The target is a DUF881 domain-containing protein from Bacillus, and the sequence used here may be just one domain of it. Its binding site combines a long helix rich in nonpolar side chains, a second helix, and the neighbouring strands and loops.

Target sequence: MIEKQNQIQAIEEELAKEEQEQIYYNLVEEVEKYRMVVGEIGVKGPGVVVTLEDASYVPSGQDVNNYLVHESHLFKVINELYVSGAQAVSVNGKRLQSNSFIYCNGPVVVVDGAPFPAPFVISAIGDPDVLVPALNMNGGITDQLIQDNIVVKIENKAQIEMDPLINAK

Starting 77-residue minibinder: SSREELLREFKRLVRRALRLIEEGEFTPERRRRFRRDARFYLRELSGGDPKIERIIQKIILAIEVLAAERNLNLEVV

The two are predicted to dock like this:
């Protein structure tokens, strides 16, 4: 009797969780209706390349996951780049689009269905005189990454080229 | 509940950003404010649940890409 009641309660909890998740998926669908068809052209311009690497050493007895690059680290860099005027961004050669999906799968990060281990190379087309200082602000993204044991390298580039999104298929 | 209110607030934030993007009024200051507010809702709504975190991150990324695409003035290859 008690085990049957526990089973019913567990089923009800799972259904409630699934309903909550569906609300977010409905919002994703609403946002995707605003998608523009701009990825059919290749683009080029000045910009920056940000390379993120896992920590070079993990102390004995520590949780390895606290020494790896996760999708949150990528999102923070990508967010700063866009807010600071980046017009196009790619991760390991994958140019981001409005339906892009980035998540961790163990030590790899999956970018639009393609798994990548570290290092993660984030390229952004935009004004390096704005982008580089934004990344390097005191207490900003670079400091946060270093505090999270992530190796970060920032390179100013005179020219970055990104292929059309349709060719990425 | 306070979670339900936070979710309504996040939906309003997203819809407002979409409207501003469509109207050409998603200025650099408004994009920075969106980032600040979106990070708050990401933390509060996800509550450590990686599925919810990933979905909210996807929504935030979509807004940022849409904003960039509306202001695209790059050289064509």
């Amino acid at each position: 009797m008690i085990e049957k009641q526990n089973q019913i309660q567990a089923i009800e909890e799972e259904l409630a969780k699934e309903e909550q998740e569906q609300i977010y998926y409905n919002l994703v669908e609403e946002v995707e209706k605003y998608r523009m068809v701009v990825g059919e052209i290749g683009v080029k311009g000045p910009g920056v390349v940000v390379t993120l690497e896992d920590a070079s050493y993990v102390p004995s007895g520590q949780d390895v996951n606290n020494y790896l690059v996760h999708e949150s680290h990528l999102f923070k860099v990508i967010n700063e780049l866009y807010v600071s005027g980046a017009q196009a961004v790619s991760v390991n050669g994958k140019r981001l689009q409005s339906n892009s999906f980035i998540y961790c799968n163990g030590p790899v990060v999956v970018v639009d269905g393609a798994p990548f281990p570290a290092p993660f190379v984030i390229s952004a087309i935009g004004d390096p005189d704005v982008l580089v200082p934004a990344l390097n602000m005191n207490g900003g993204i670079t400091d946060q990454l270093i505090q999270d044991n992530i190796v970060v390298k920032i390179e100013n580039k005179a020219q970055i080229e990104m292929d059309p999104l349709i060719n990425a298929k | 509940s306070s979670r339900e209110e936070l979710l309504r607030e996040f939906k309003r934030l997203v819809r407002r950003a979409l409207r501003l993007i469509e109207e050409g009024e998603f200025t650099p200051e408004r994009r920075r404010r969106f980032r600040r507010d979106a990070r708050f809702y990401l933390r509060e709504l996800s509550g450590g649940d990686p599925k919810i975190e990933r979905i909210i991150q996807k929504i935030i990324l979509a807004i940022e890409v849409l904003a960039a695409e509306r202001n695209l003035n790059l050289e064509v290859v």

The binder has three helices. The first lies along target Tyr24, Leu27, Val31 and Tyr34, the second reaches target Glu80 and Val83, and the third runs from target Tyr24 past Phe101 and Phe75 to Tyr82. All structures and changes in binding come from a computational model that evaluates predicted interfaces, and none is measured. Substitutions are always in the binder, and each design is made from and compared with the working design, the best one so far.

Design 1 combines p.Lys11Val, p.Arg54Tyr and p.Ile56Val, and its predicted affinity is lower. The two valines keep their contacts with target Leu27 and Tyr24. Tyr54 reaches target Phe75 and hydrogen-bonds to the Ile102 backbone, but gives up arginine's salt bridge to target Glu71, which may be part of the cost.

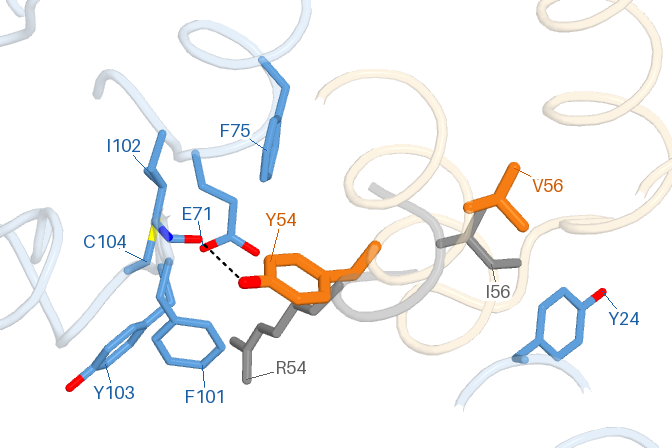
p.Arg54Tyr and p.Ile56Val near target Tyr24, Glu71 and Phe101, with old side chains gray, new ones orange and target residues blue. Only one of the repeated predictions is pictured each time, with dashes for its possible hydrogen bonds; a bond that most other predictions lack is treated as absent in the text.

With p.Arg32Thr and p.Arg54Phe, design 2 has much lower predicted affinity. Its pose is uncertain, so new contacts cannot be assigned. Neither replacement is charged, and losing the salt bridges to target Glu80 and Glu71 together is a plausible cause.

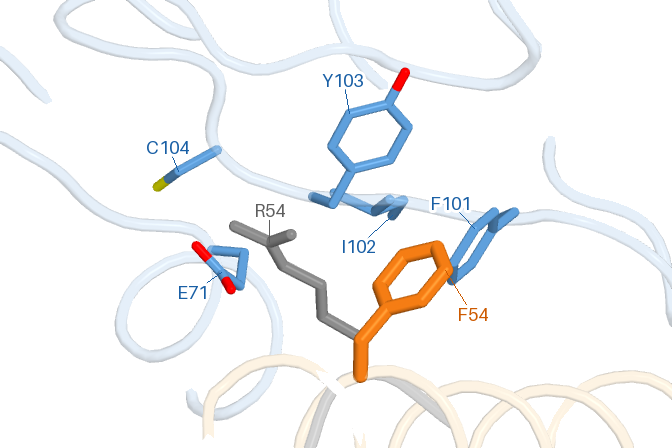
p.Arg54Phe laid onto the working design's pose, beside target Glu71, Phe101 and Tyr103.

Design 3 carries p.Arg54Gln and p.Arg70Asn, which lower predicted affinity. Gln54 hydrogen-bonds to target Glu71, but lacks arginine's charge and its packing against target Phe101 and Tyr103. Asn70 rests on target Met36, which Arg70 only grazes.

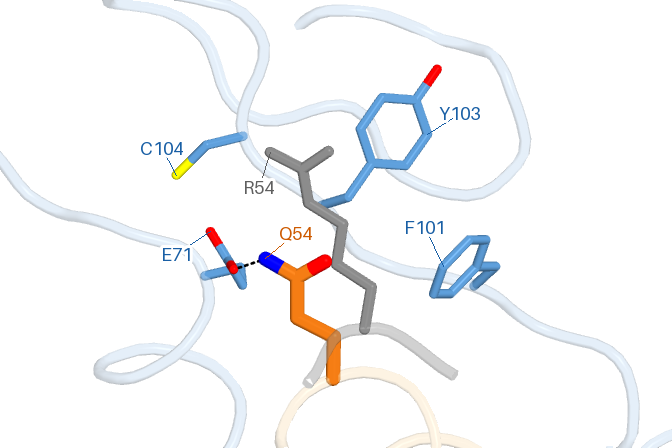
p.Arg54Gln beside target Glu71, Phe101 and Tyr103.

For design 4, p.Lys51Ala and p.Val76Ile, predicted affinity is far lower. The model cannot place it reliably. Binder Lys51 only brushes target Glu21 and Val76 sits against target Ile41, contacts too modest to explain the drop.

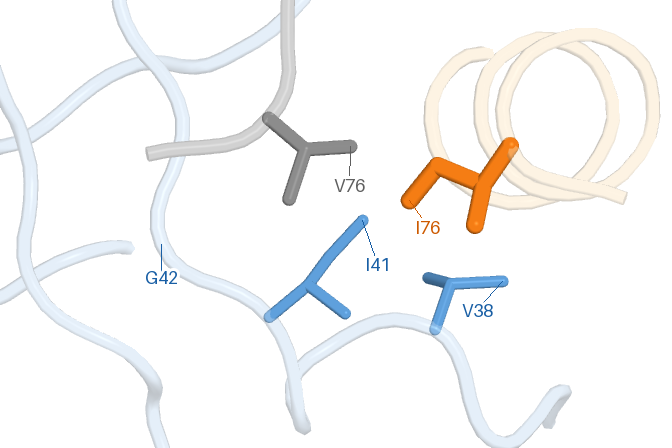
p.Val76Ile laid onto the working design's pose, near target Val38 and Ile41.

Design 5 brings p.Ile52Glu, p.Leu72Arg and p.Val77Phe, leaving predicted affinity about level. Glu52 adds a hydrogen bond to target Tyr24, while Arg72 comes close to the like charge of target Arg95, so gains and losses may cancel. Phe77 keeps valine's contacts, including the backbone bond to target Gly42. The starting sequence remains the working design.

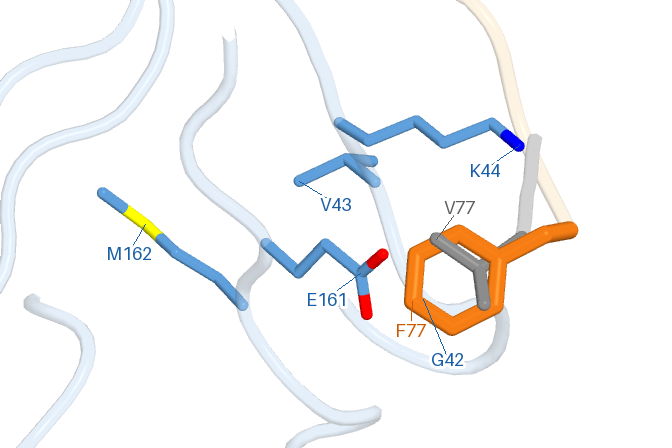
p.Val77Phe beside target Gly42, Val43, Lys44 and Glu161.

Design 6 pairs p.Lys58Gln with p.Glu69Tyr, and predicted affinity falls, with the pose in doubt. In the working design, Lys58 packs against target Val28 and Phe101, forms a salt bridge with Glu32 and bonds to the Asn99 backbone, while binder Glu69 touches target Val38. Either change could disturb the fit.

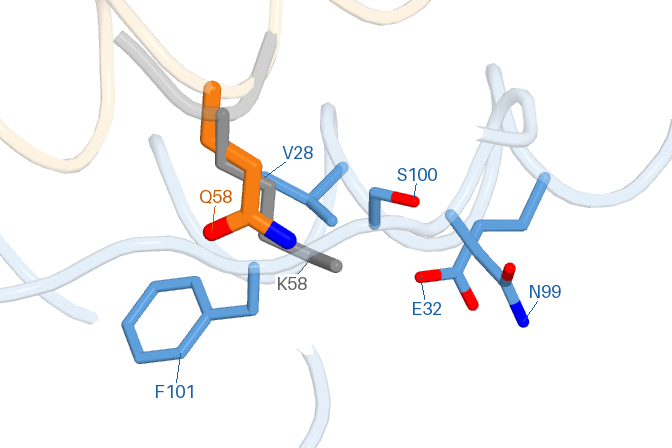
p.Lys58Gln among target Val28, Glu32, Asn99 and Phe101.

After p.Ala62Phe and p.Leu66Arg, design 7 is far lower in predicted affinity and has no dependable pose. The original Ala62 lies against target Ser98, and Leu66 against target Ser98 and Tyr34. A ring may not fit in the alanine's space, and arginine puts a charge where leucine offers nonpolar packing.

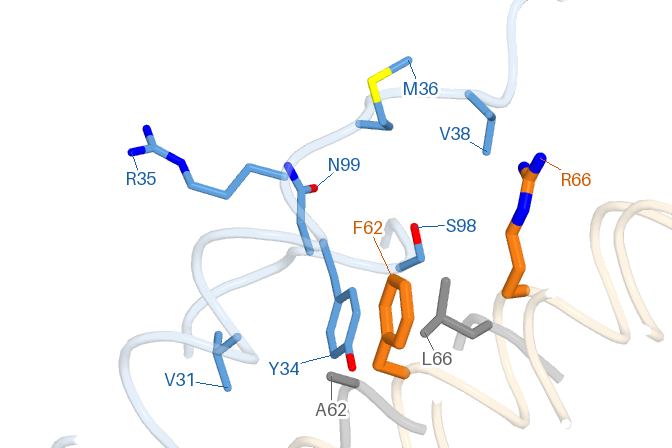
p.Ala62Phe and p.Leu66Arg near target Val31, Tyr34 and Ser98.

Design 8 contains p.Arg54Tyr, p.Leu61Lys and p.Leu66Ala. Predicted affinity is much lower, and the placement is unclear. Besides changing position 54 as in design 1, it removes the leucines that meet target Ser100 and Tyr34, probably thinning the nonpolar face of the third helix.

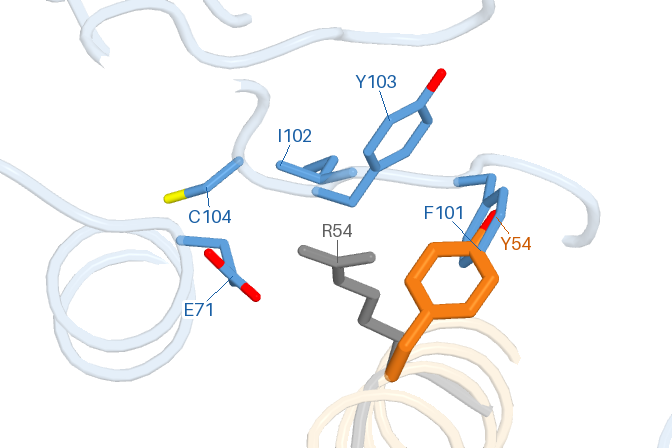
p.Arg54Tyr laid onto the working design's pose, next to target Glu71, Phe101 and Tyr103.

In design 9, p.Arg54Gln, p.Lys58Arg and p.Arg70Asn give lower predicted affinity. It differs from design 3 only by Arg58, and its pose is no longer well defined. Keeping a positive charge near target Glu32 therefore seems insufficient to preserve lysine's fit.

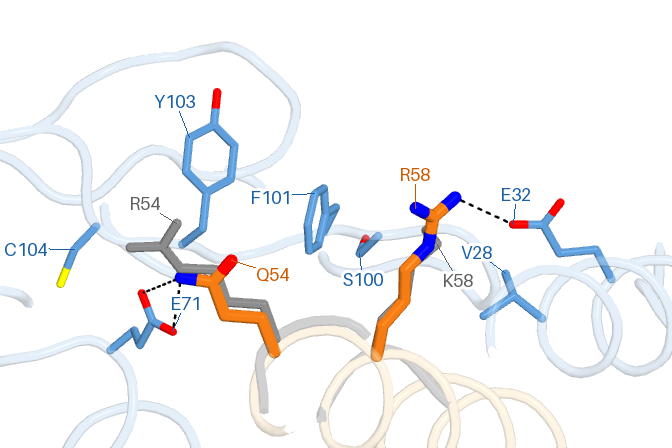
p.Lys58Arg and p.Arg54Gln near target Glu32, Glu71 and Phe101.

Design 10 introduces p.Leu45Val and p.Ala62Ile, and predicted affinity drops sharply. No trustworthy pose emerges. Valine may fall short of target Tyr24, which Leu45 reaches, and isoleucine, like phenylalanine before it, may crowd target Ser98.

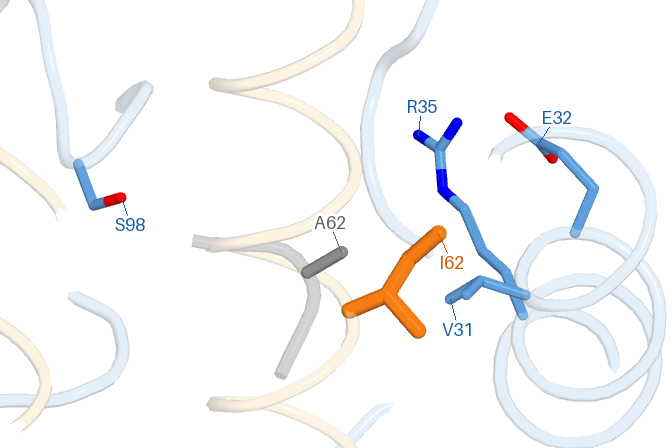
p.Ala62Ile beside target Val31, Arg35 and Ser98.

The substitutions p.Ile63Val and p.Leu66His leave design 11 with far lower predicted affinity and an unresolved pose. Valine shortens the side chain facing target Val31, and histidine sets a polar ring by target Tyr34. Basic, small and now aromatic replacements of Leu66 have all accompanied large losses, suggesting that leucine suits this spot.

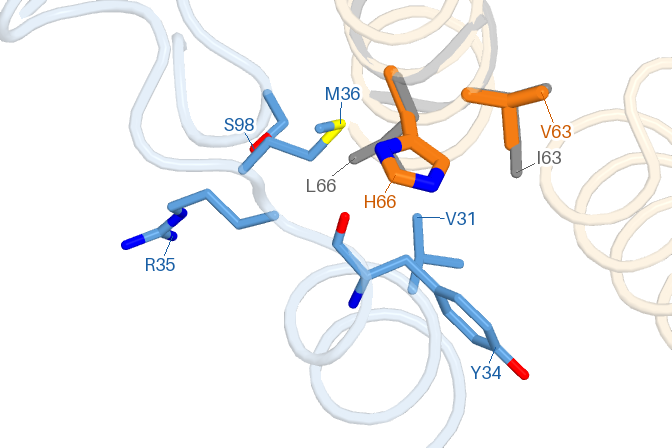
p.Leu66His and p.Ile63Val near target Val31, Tyr34 and Ser98.

Design 12 takes p.Gln57Tyr, p.Ile60Phe and p.Glu64Asp, with much lower predicted affinity. Its geometry is uncertain. The two new rings may crowd target Phe75 and Asn79, and aspartate has less reach than Glu64 toward target Tyr82.

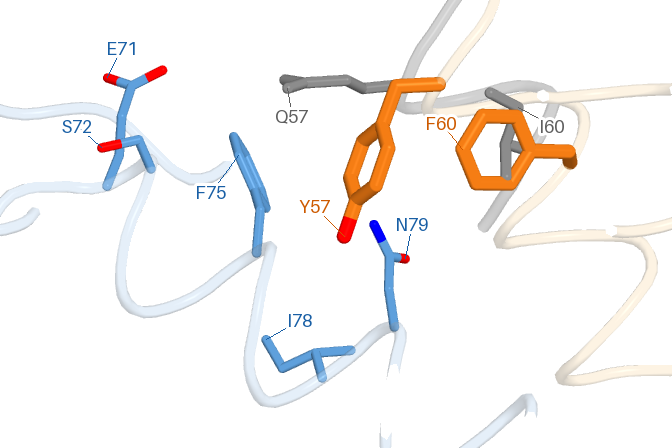
p.Gln57Tyr and p.Ile60Phe facing target Phe75, Ile78 and Asn79.

When p.Arg54Phe is joined by p.Glu64Ser in design 13, predicted affinity is lower, again without a settled pose. Phenylalanine cannot form a salt bridge with target Glu71, and serine is probably too short to cover target Asn79 and Tyr82 as glutamate does.

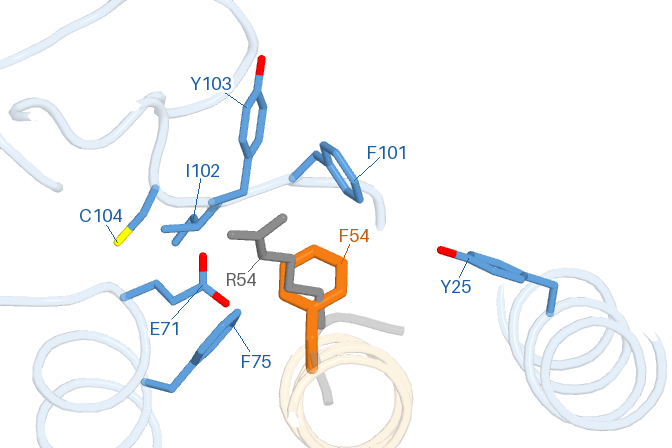
p.Arg54Phe among target Glu71, Phe75, Phe101 and Tyr103.

Design 14 has p.Arg54Gln, p.Ile63Val and p.Leu74Pro, and predicted affinity is essentially unchanged. Gln54 bonds to target Glu71 and this time packs against Phe101, while Val63 only skims target Val31. Pro74 and the next two binder residues lose their hold on the target, so those contacts appear dispensable. The result also suggests that His66 is the larger problem in design 11. The working design stays the same.

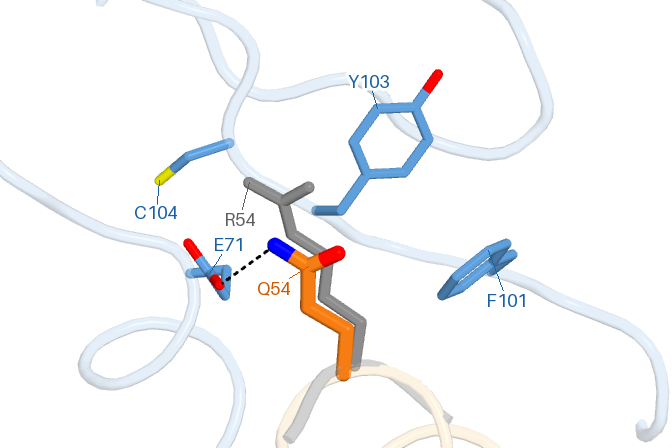
p.Arg54Gln next to target Glu71, Phe101 and Tyr103.

Design 15, with p.Val14Met, p.Val65Asn and p.Leu74Gln, shows a large fall in predicted affinity and cannot be positioned with confidence. Since position 74 tolerates proline, suspicion falls on the other two. Methionine adds length against target Leu27, and asparagine makes the contact with target Tyr82, Gln97 and Ser98 polar.

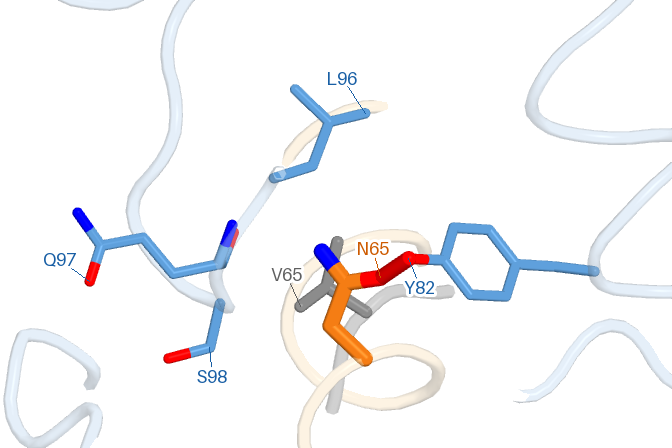
p.Val65Asn beside target Tyr82, Leu96, Gln97 and Ser98.

Design 16 combines p.Gln57Asp, p.Lys58Asn and p.Val76Leu, and its predicted affinity is higher. Asp57 and Leu76 keep the contacts with target Phe75 and Ile41. Asn58 has no salt bridge to target Glu32, but packs against Phe75 and Phe101 and hydrogen-bonds to the Ile102 backbone. Its short amide may suit this niche better than the longer glutamine or arginine, although no design isolates it. Binder Val65 also gains contact with target Leu96. All three substitutions enter the working design.

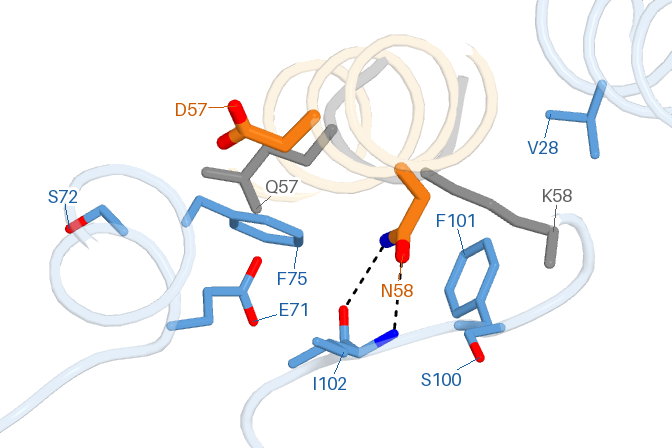
p.Lys58Asn and p.Gln57Asp near target Phe75, Phe101 and Ile102.

Design 17 adds p.Glu64Phe and p.Arg70Tyr, giving much higher predicted affinity. Where Glu64 touches only target Tyr82 in the working design, Phe64 covers Asn79, Tyr82 and Val83. A large nonpolar ring plausibly fills this patch in a way that aspartate and serine cannot. Tyr70 retains the contact with target Met36 and adds a hydrogen bond to the Tyr34 backbone. Binder Arg31 also moves its backbone-directed bond from target Tyr82 to Val83. The two substitutions share the credit, and both are kept.

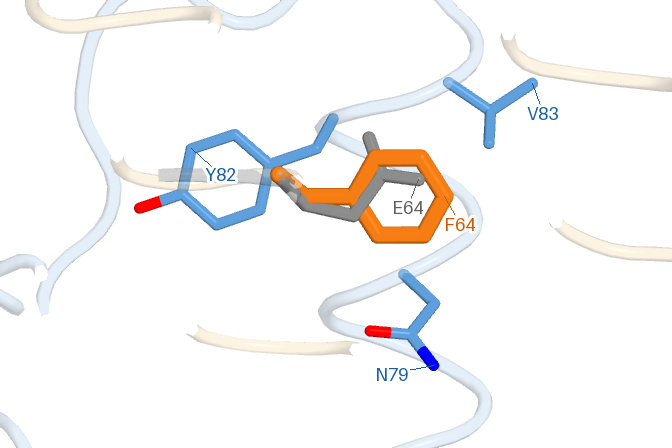
p.Glu64Phe against target Asn79, Tyr82 and Val83.

Design 17 is the best overall, with a confidently modelled interface and predicted affinity far higher than at the start. It carries p.Gln57Asp, p.Lys58Asn, p.Glu64Phe, p.Arg70Tyr and p.Val76Leu.

Final sequence: SSREELLREFKRLVRRALRLIEEGEFTPERRRRFRRDARFYLRELSGGDPKIERIIDNIILAIFVLAAEYNLNLELV

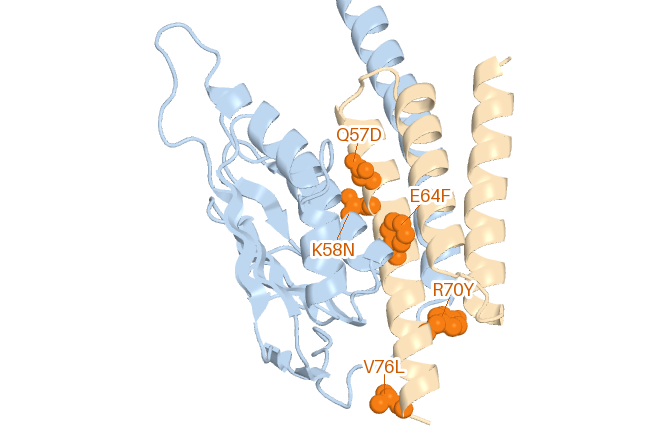
The final complex, with the target pale blue, the binder pale orange and side chains that differ from the start as orange spheres.

For this target, the predictions favor a nonpolar face along its Tyr24, Leu27, Val31 and Tyr34, supplied by binder residues including Leu7, Val14, Leu18, Leu45, Ile55, Ile59 and Leu66. Around target Tyr82 and Ser98, they favor a large aromatic at binder position 64, valine at 65 and a small residue at 62. Asn58 and Tyr70 offer packing together with hydrogen bonds to the target backbone, while Arg15 and Arg35 pair with target Glu30 and Glu80. The binder's C-terminal contacts appear to matter less.

The predictions argue against bulk at binder position 62, short polar residues at 64 or 65, aromatic rings at 54 and replacement of Leu66. Because every design changes several residues together, these preferences for individual positions remain inferences.